Target, an N-acetyltransferase from Pasteurellaceae: MNWREEPLNKGHNRTSFDCGNDDLNHFLRHYARQSHSKNTSKTYVAIDDQTDGIIGFYTITLGSVSPKSAPIEFSRRFGGHSLPLFTLARLAVDKKYQGKGLGGQLLLKAAKRCFAVSAQVGGIGLFIEAKNQDGANWYRLFGGVPLIDEPCALILPFSSLNAVLK

Starting minibinder: FNEEIARRIFREILKRLKKALGYSPDANEDAKEALRWALRVQLRYLMRALKDYLSEEELERLVEIHREVMEEI

In silico complex, binder last:
Amino acid sequence: MNWREEPLNKGHNRTSFDCGNDDLNHFLRHYARQSHSKNTSKTYVAIDDQTDGIIGFYTITLGSVSPKSAPIEFSRRFGGHSLPLFTLARLAVDKKYQGKGLGGQLLLKAAKRCFAVSAQVGGIGLFIEAKNQDGANWYRLFGGVPLIDEPCALILPFSSLNAVLK
Amino acid sequence: FNEEIARRIFREILKRLKKALGYSPDANEDAKEALRWALRVQLRYLMRALKDYLSEEELERLVEIHREVMEEI
Repeated sequence: MNWREEPLNKGHNRTSFDCGNDDLNHFLRHYARQSHSKNTSKTYVAIDDQTDGIIGFYTITLGSVSPKSAPIEFSRRFGGHSLPLFTLARLAVDKKYQGKGLGGQLLLKAAKRCFAVSAQVGGIGLFIEAKNQDGANWYRLFGGVPLIDEPCALILPFSSLNAVLK
Repeated sequence: FNEEIARRIFREILKRLKKALGYSPDANEDAKEALRWALRVQLRYLMRALKDYLSEEELERLVEIHREVMEEI
């Protein structure tokens, strides 16, 4: 499956995308472009090279995590300050393309993008709120670390990428 | 420490990751990179779990065996 990543723009056809979650479909169709142009979030789409259709997307915003909520390994290193994070607000794959590894590819693209930006502005990883425990377990495969009191909320540290970049 | 057993464990981990990530035999390079990412994370988890039970030399052998299994991707 050959695809390319593009920042969301007005030329993309968003109407046929269906990931099986109405809130995510609705966001892509009706709010993603407005949020992108207003800089309240940024959305990146996966485009199938053969159909030019959107087959997946992810959305990044800014955020931070309270030191009280941080896993002990992070609070020990960052001494009582809020943790600067990029929020992976949304990650979705079209139903027709699920089960083919696209989700992991999109997560890697999002992590690499935010890691590159962090060289200029700071940031130690991604903050992710999984929909359920299965989603949280999926993010743990890539090094996500659950918050103390919120097992479906995770920090995916950029240090996890050291395993990829080496 | 038994290297054959360690190799079988990493191959089983790889098999389970392929299933969990939806990996297919015709996967492109991006899919393989994501799978390698997840496999290396599993090595880090295993190293943390075993650091008090294995020697430094045995831990280094785990890293080498993991690399050999990684090359099968």

The site is a largely hydrophobic patch formed by target helices carrying Leu107, Leu108, Leu141, Phe142 and Leu161, bordered by Gln105, Lys112 and a loop around Gly101. The binder lays its second helix across it, with its first helix and the connecting loop alongside.

Every structure here, and every gain, loss or tie, is a computational estimate rather than a measurement. Each design is compared with the template, the best design so far, which at first is the starting minibinder.

## Design 1

Is A31V something I'd regret ordering, binding-wise?

Prediction: Probably; modelled binding gets much worse. Binder Ala31, in helix 2, rests against target Gln105. Valine keeps that contact, but the binder moves: its first helix makes new contacts, while its Asn28 and Asp30 lose target Met1 and Gln105, respectively. There may be too little room for a branched side chain.

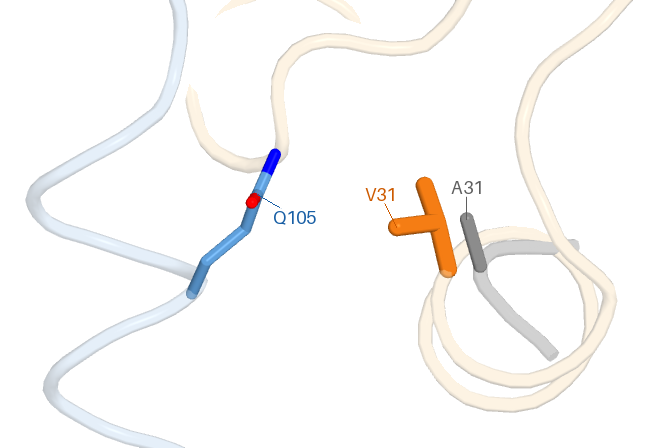
A31V by target Gln105, with the old binder laid onto the new pose: old side chain gray, new one orange, target residues blue. Only one of the repeated predictions is pictured each time, with dashes for its possible hydrogen bonds; only those that persist from model to model count as bonds in the text.

## Design 2

Does the A31G variant show enhanced affinity over the template?

Prediction: Yes, enhanced. Without the methyl group, binder position 31 only grazes target Gln105. Binder Asp30 gains a salt bridge to target Lys109, though contacts with target Trp138 and Ala163 are lost. Glycine usually costs helix stability, but here it may let the helix settle more comfortably. A31G enters the template.

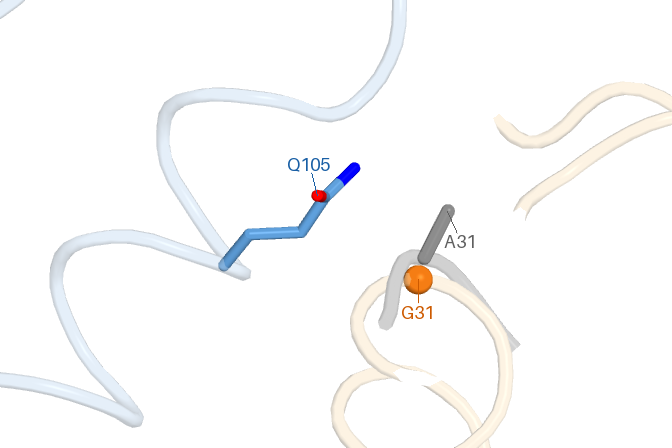
A31G beside target Gln105.

## Design 3

How does G22N alter the interaction between binder and target?

Prediction: It leaves the strength about the same. Binder Gly22, in the loop after helix 1, forms a backbone hydrogen bond with target Gly101. Asparagine keeps it and adds contact with target Gly99, but binder Leu21 loses its own bond to Gly101. Gain and loss may cancel, and the template stands.

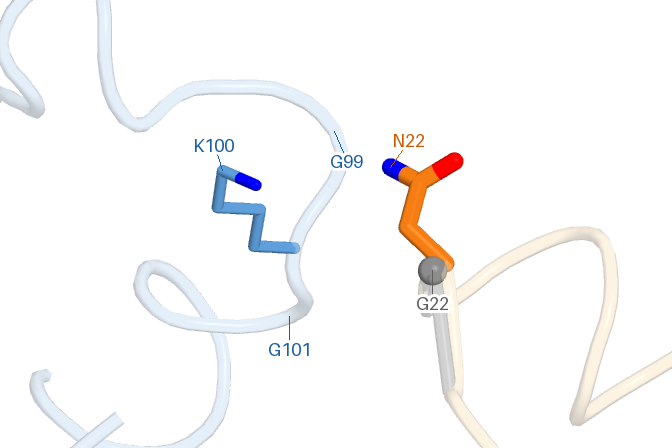
G22N with target Gly99, Lys100 and Gly101.

## Design 4

Does A38G + R40K + Y45W leave binding intact?

Prediction: No, it severely impairs binding. All three mutations lie in helix 2. Binder Ala38 sat against target Phe142, which glycine hardly reaches. Lys40 meets target Ala163 more fully than arginine did, but Trp45 lacks tyrosine's hydrogen bond to the backbone of target Arg140. Binder Gly22 also loses its bond to target Gly101. Thinner packing and lost bonds are plausible causes, but no single mutation can be blamed.

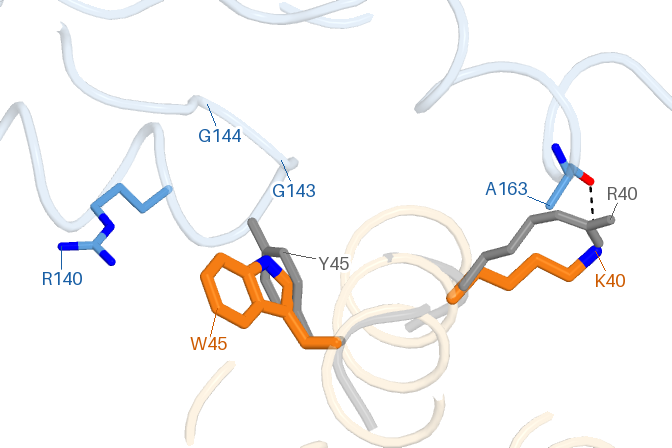
R40K + Y45W with target Arg140, Gly143, Gly144 and Ala163.

## Design 5

Suppose Q42I were introduced into the binder. What would happen to its binding?

Prediction: It would probably weaken sharply. Binder Gln42, in helix 2, hydrogen-bonds to the backbone of target Leu141. Isoleucine has no polar group for this and finds no lasting contact, and binder Tyr45 loses its bond to target Arg140 too. Packing gained elsewhere does not compensate, which suggests that this stretch of target backbone prefers polar partners.

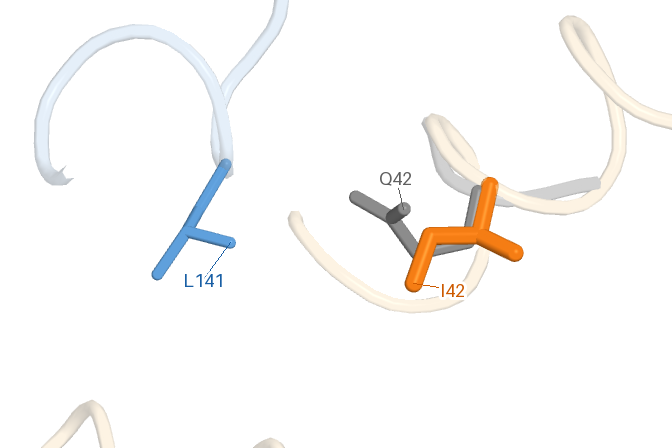
Q42I near target Leu141.

## Design 6

Would I regret ordering D30T, as far as binding goes?

Prediction: No, it is expected to improve binding. Binder Asp30, early in helix 2, contacts target Gln105 and forms a salt bridge with target Lys109. Threonine keeps only the Gln105 contact, so the contacts don't explain the gain. One possibility is that a neutral side chain is easier to shield from water than a carboxylate. D30T joins A31G in the template.

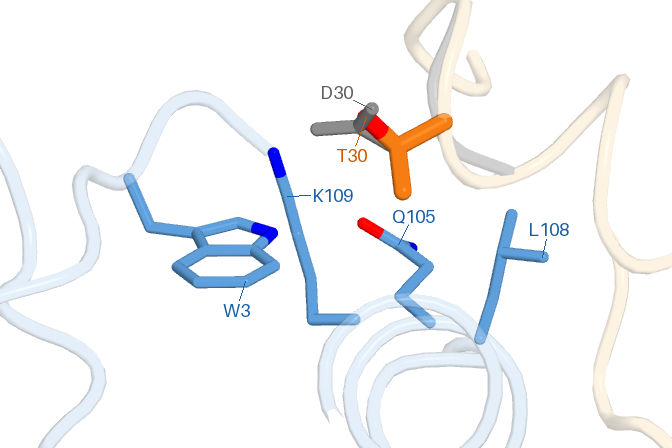
D30T with target Trp3, Gln105, Leu108 and Lys109.

## Design 7

Does L17F + W37Y + R44W show higher affinity than the template?

Prediction: No, far lower, and the binder cannot be placed reliably. In the template, binder Leu17 in helix 1 touches target Leu141, and Arg44 in helix 2 touches target Leu165. Binder Trp37, midway along helix 2, nestles among target Leu107, Leu108, Phe142, Leu156 and Leu161 and hydrogen-bonds to Ser160. A smaller tyrosine may fill that pocket poorly, though the other two mutations could also be responsible.

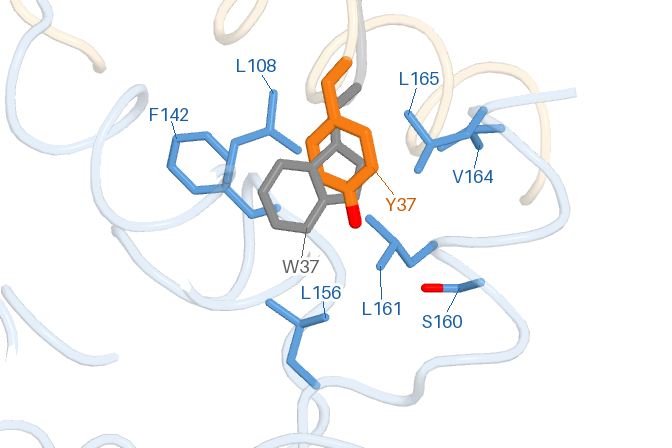
W37Y with target Leu108, Phe142, Leu156, Ser160, Leu161, Val164 and Leu165.

## Design 8

State how N28E + R40V + R67F alters the interaction with the target.

Prediction: The interaction is diminished. Binder Asn28, in the loop before helix 2, hydrogen-bonds to target Gln105 and the backbone of Met1; glutamate merely touches target Asn2. Val40 contacts target Ala163 where arginine reached Lys166. In helix 3, Phe67 gives up arginine's faint contact with target Leu165. The lost hydrogen bonds may matter, but their effect is not isolated.

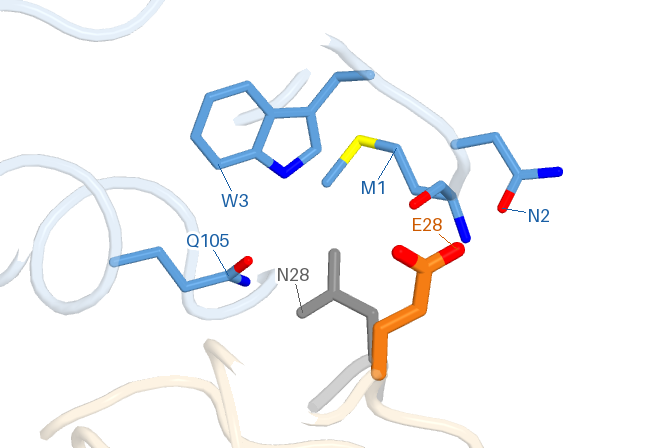
N28E with target Met1, Asn2, Trp3 and Gln105.

## Design 9

Does binding survive A20R + W37Q + L43I?

Prediction: No, it is greatly impaired, with no trustworthy bound arrangement. In the template, binder Ala20 in helix 1 skims target Trp138 and Leu141, and Leu43 in helix 2 rests on target Leu165. Arginine brings bulk and charge toward a hydrophobic surface, while glutamine offers the pocket little of tryptophan's broad ring. Both designs that replace binder Trp37 fare badly, which points to its importance, though neither changes it alone.

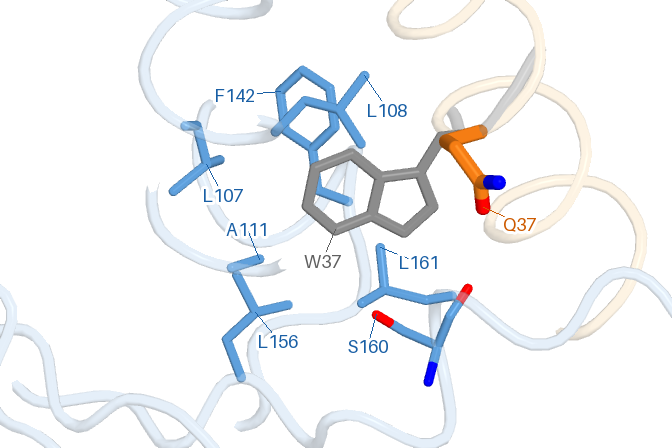
W37Q, laid onto the earlier design's pose, with target Leu107, Leu108, Ala111, Phe142, Leu156, Ser160 and Leu161.

## Design 10

Suppose the binder carried N28P + R40H + H66F. What would happen to its binding?

Prediction: Probably little change at all. Binder Pro28 replaces asparagine's hydrogen bonds with simple contact against target Gln105. His40 trades target Lys166 for Ala163, and Phe66, in helix 3, loses histidine's slight touch on target Leu165. Binder Trp37 gains a bond to the backbone of target Phe142, while binder Gln42 loses its bond to target Leu141. The Asn28 and Gln42 bonds thus seem dispensable in this setting.

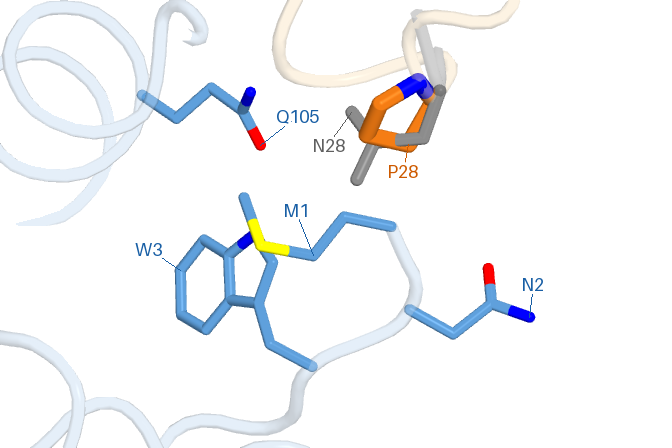
N28P with target Met1, Asn2, Trp3 and Gln105.

## Design 11

Now that the template carries D30T, is G22N an order I'd regret?

Prediction: Not really; computed binding is about unchanged. As before, binder Asn22 keeps the backbone bond to target Gly101 and reaches Gly99, while binder Leu21 loses its bond. Binder Leu17 and Val41 also slip off target Leu141. A bond made through the backbone plausibly explains why either residue serves at position 22.

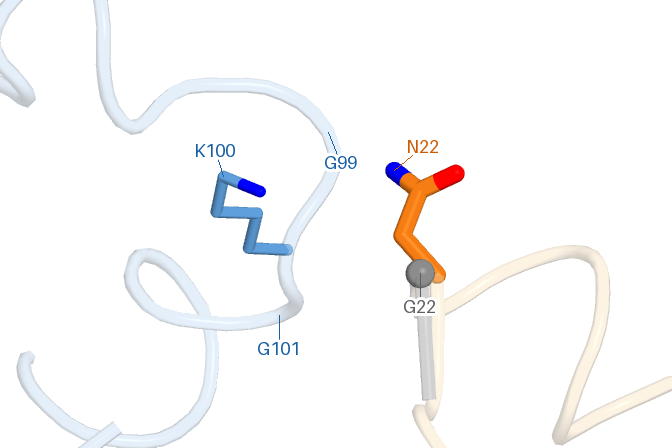
G22N beside target Gly99, Lys100 and Gly101.

## Design 12

Does the T30I + G31A + Y45R variant show enhanced affinity over the template?

Prediction: No, comparable. Binder Ile30 keeps threonine's contact with target Gln105 and extends to Trp3, and Ala31 restores fuller contact with Gln105. Binder Arg45 preserves tyrosine's bond to the backbone of target Arg140 but brings two positive charges close together. Since glycine outperformed alanine earlier, the added packing may be offsetting a cost at position 31.

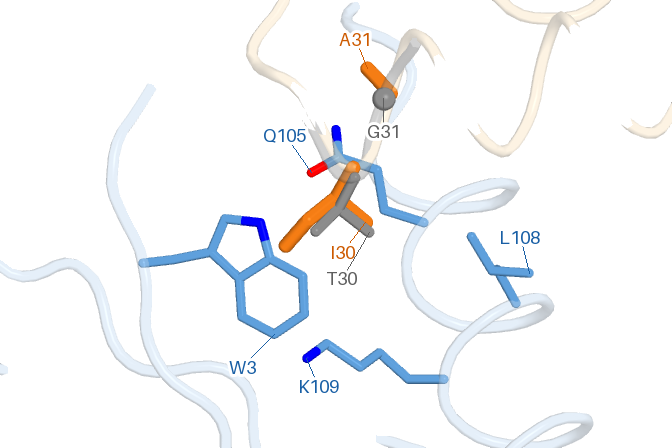
T30I + G31A with target Trp3, Gln105, Leu108 and Lys109.

## Design 13

How does G22N + L39F + E71K alter the interaction between binder and target?

Prediction: The interaction is enhanced. Binder Asn22 again adds target Gly99 and holds Gly101, as binder Leu21 loses its bond. Positions 39 in helix 2 and 71 in helix 3 make no lasting target contact before or after, so the contacts leave the gain unexplained. G22N alone was neutral, suggesting that the other mutations contribute, perhaps through the binder's own packing or charge. All three enter the template.

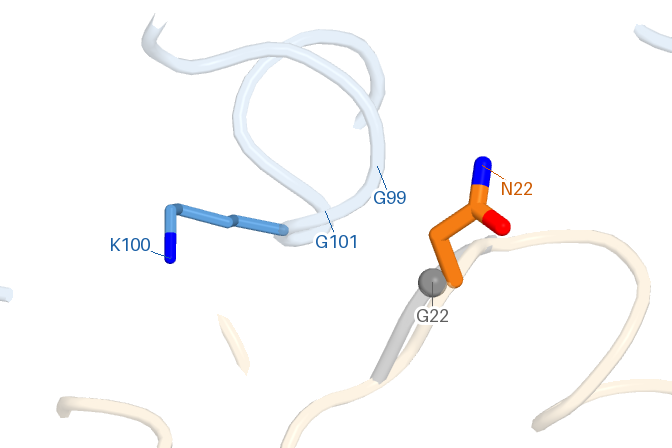
G22N near target Gly99, Lys100 and Gly101.

## Design 14

Does A34V leave binding intact?

Prediction: Yes, essentially untouched. Binder Ala34, in helix 2, sits against target Gly104. Valine also reaches target Gln105, Leu108 and Phe142, but binder Leu17 and Gln42 lose their hold on target Leu141. The space seems to accept a modestly larger nonpolar group without rewarding it.

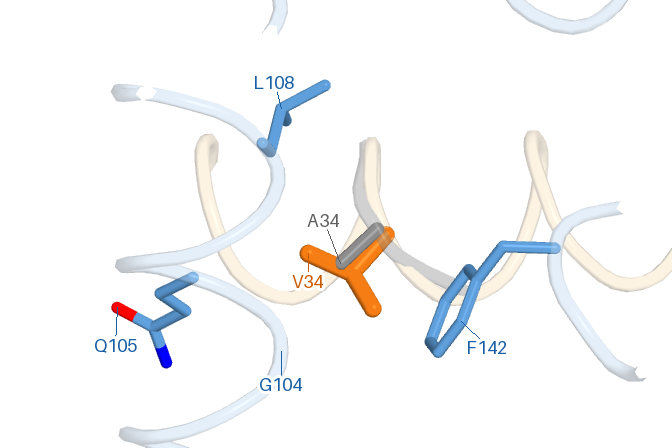
A34V with target Gly104, Gln105, Leu108 and Phe142.

## Design 15

Suppose Y45R were introduced on its own. What would happen to binding?

Prediction: It would likely stay much the same. Binder Arg45, like tyrosine, hydrogen-bonds to the backbone of target Arg140, despite the nearby like charge. Binder Leu17, Val41 and Gln42 lose contact with target Leu141. Reaching the backbone may matter more at position 45 than having an aromatic ring.

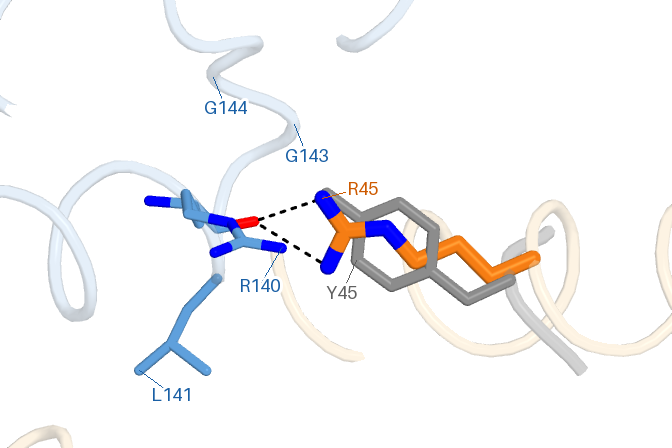
Y45R with target Arg140, Leu141, Gly143 and Gly144.

## Design 16

Is A34K something I'd regret ordering, binding-wise?

Prediction: Probably; modelled binding gets far worse, and no dependable placement emerges. Where binder Ala34 lay against target Gly104, lysine would have to fit a long, charged chain near target Leu108 and Phe142. A space that accepts alanine or valine is probably too tight or too nonpolar for it.

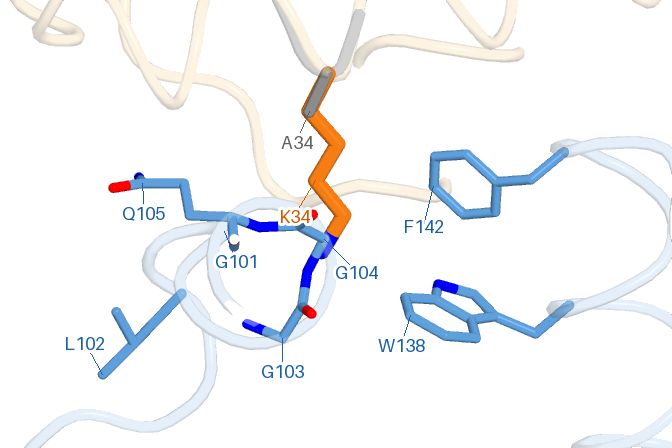
A34K, laid onto the earlier design's pose, with target Gly101, Leu102, Gly103, Gly104, Gln105, Trp138 and Phe142.

## Design 17

Does the A38S variant show enhanced affinity over the template?

Prediction: No, comparable. Binder Ser38 keeps alanine's contact with target Phe142 and adds a hydrogen bond to the backbone of target Leu141, while binder Leu17 and Val41 lose contact with that leucine. Serine appears small enough to fit, but its bond may only repay the lost packing and the cost of burying a hydroxyl.

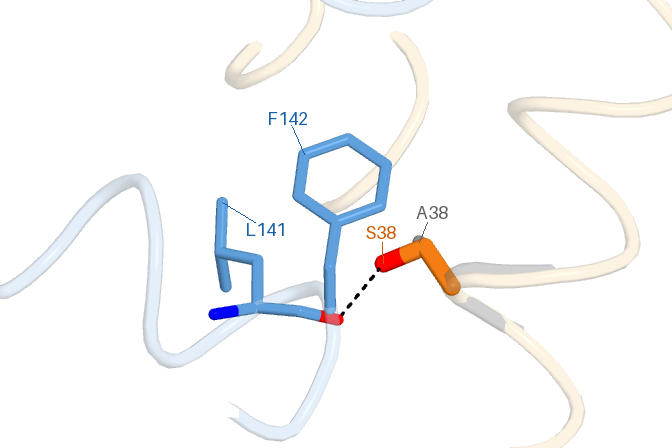
A38S with target Leu141 and Phe142.

## What the target wants

The best design overall is Design 13, which carries G22N + D30T + A31G + L39F + E71K. It is predicted to bind far better than the starting minibinder, with a confidently modelled interface.

Final sequence: FNEEIARRIFREILKRLKKALNYSPDANETGKEALRWAFRVQLRYLMRALKDYLSEEELERLVEIHREVMKEI

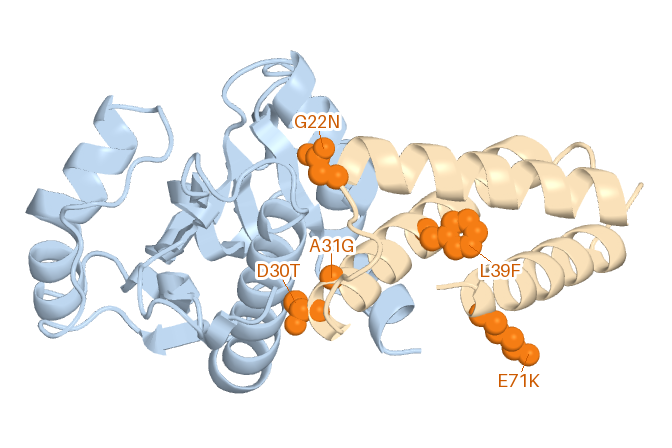
The whole final complex, with the target pale blue, the binder pale orange and side chains that differ from the start as orange spheres.

The predictions favor a hydrophobic center built on binder Trp37, whose large ring sits among target Leu107, Leu108, Phe142, Leu156 and Leu161 and which hydrogen-bonds to Ser160. Binder Leu17, Leu21 and Val41 add nonpolar cover over target Trp138, Leu141 and Phe142. Along the same face of helix 2, small residues are favored: glycine at 31, alanine or valine at 34, and alanine or serine at 38.

Around this center, the models favor polar side chains that can reach target backbone, with glutamine at binder position 42 and tyrosine or arginine at 45, although the Gln42 bond sometimes lapses without penalty. Threonine is preferred to aspartate at 30, and glycine or asparagine serves at 22. Binder Glu33 pairs with target Lys112 and binder Arg44 bonds to target Ser159, but neither is tested alone.

The predictions argue against valine at 31, lysine at 34 and isoleucine at 42 and, on the weaker evidence of combined mutations, against replacing Trp37. Extra contacts alone are no assurance of better predicted binding.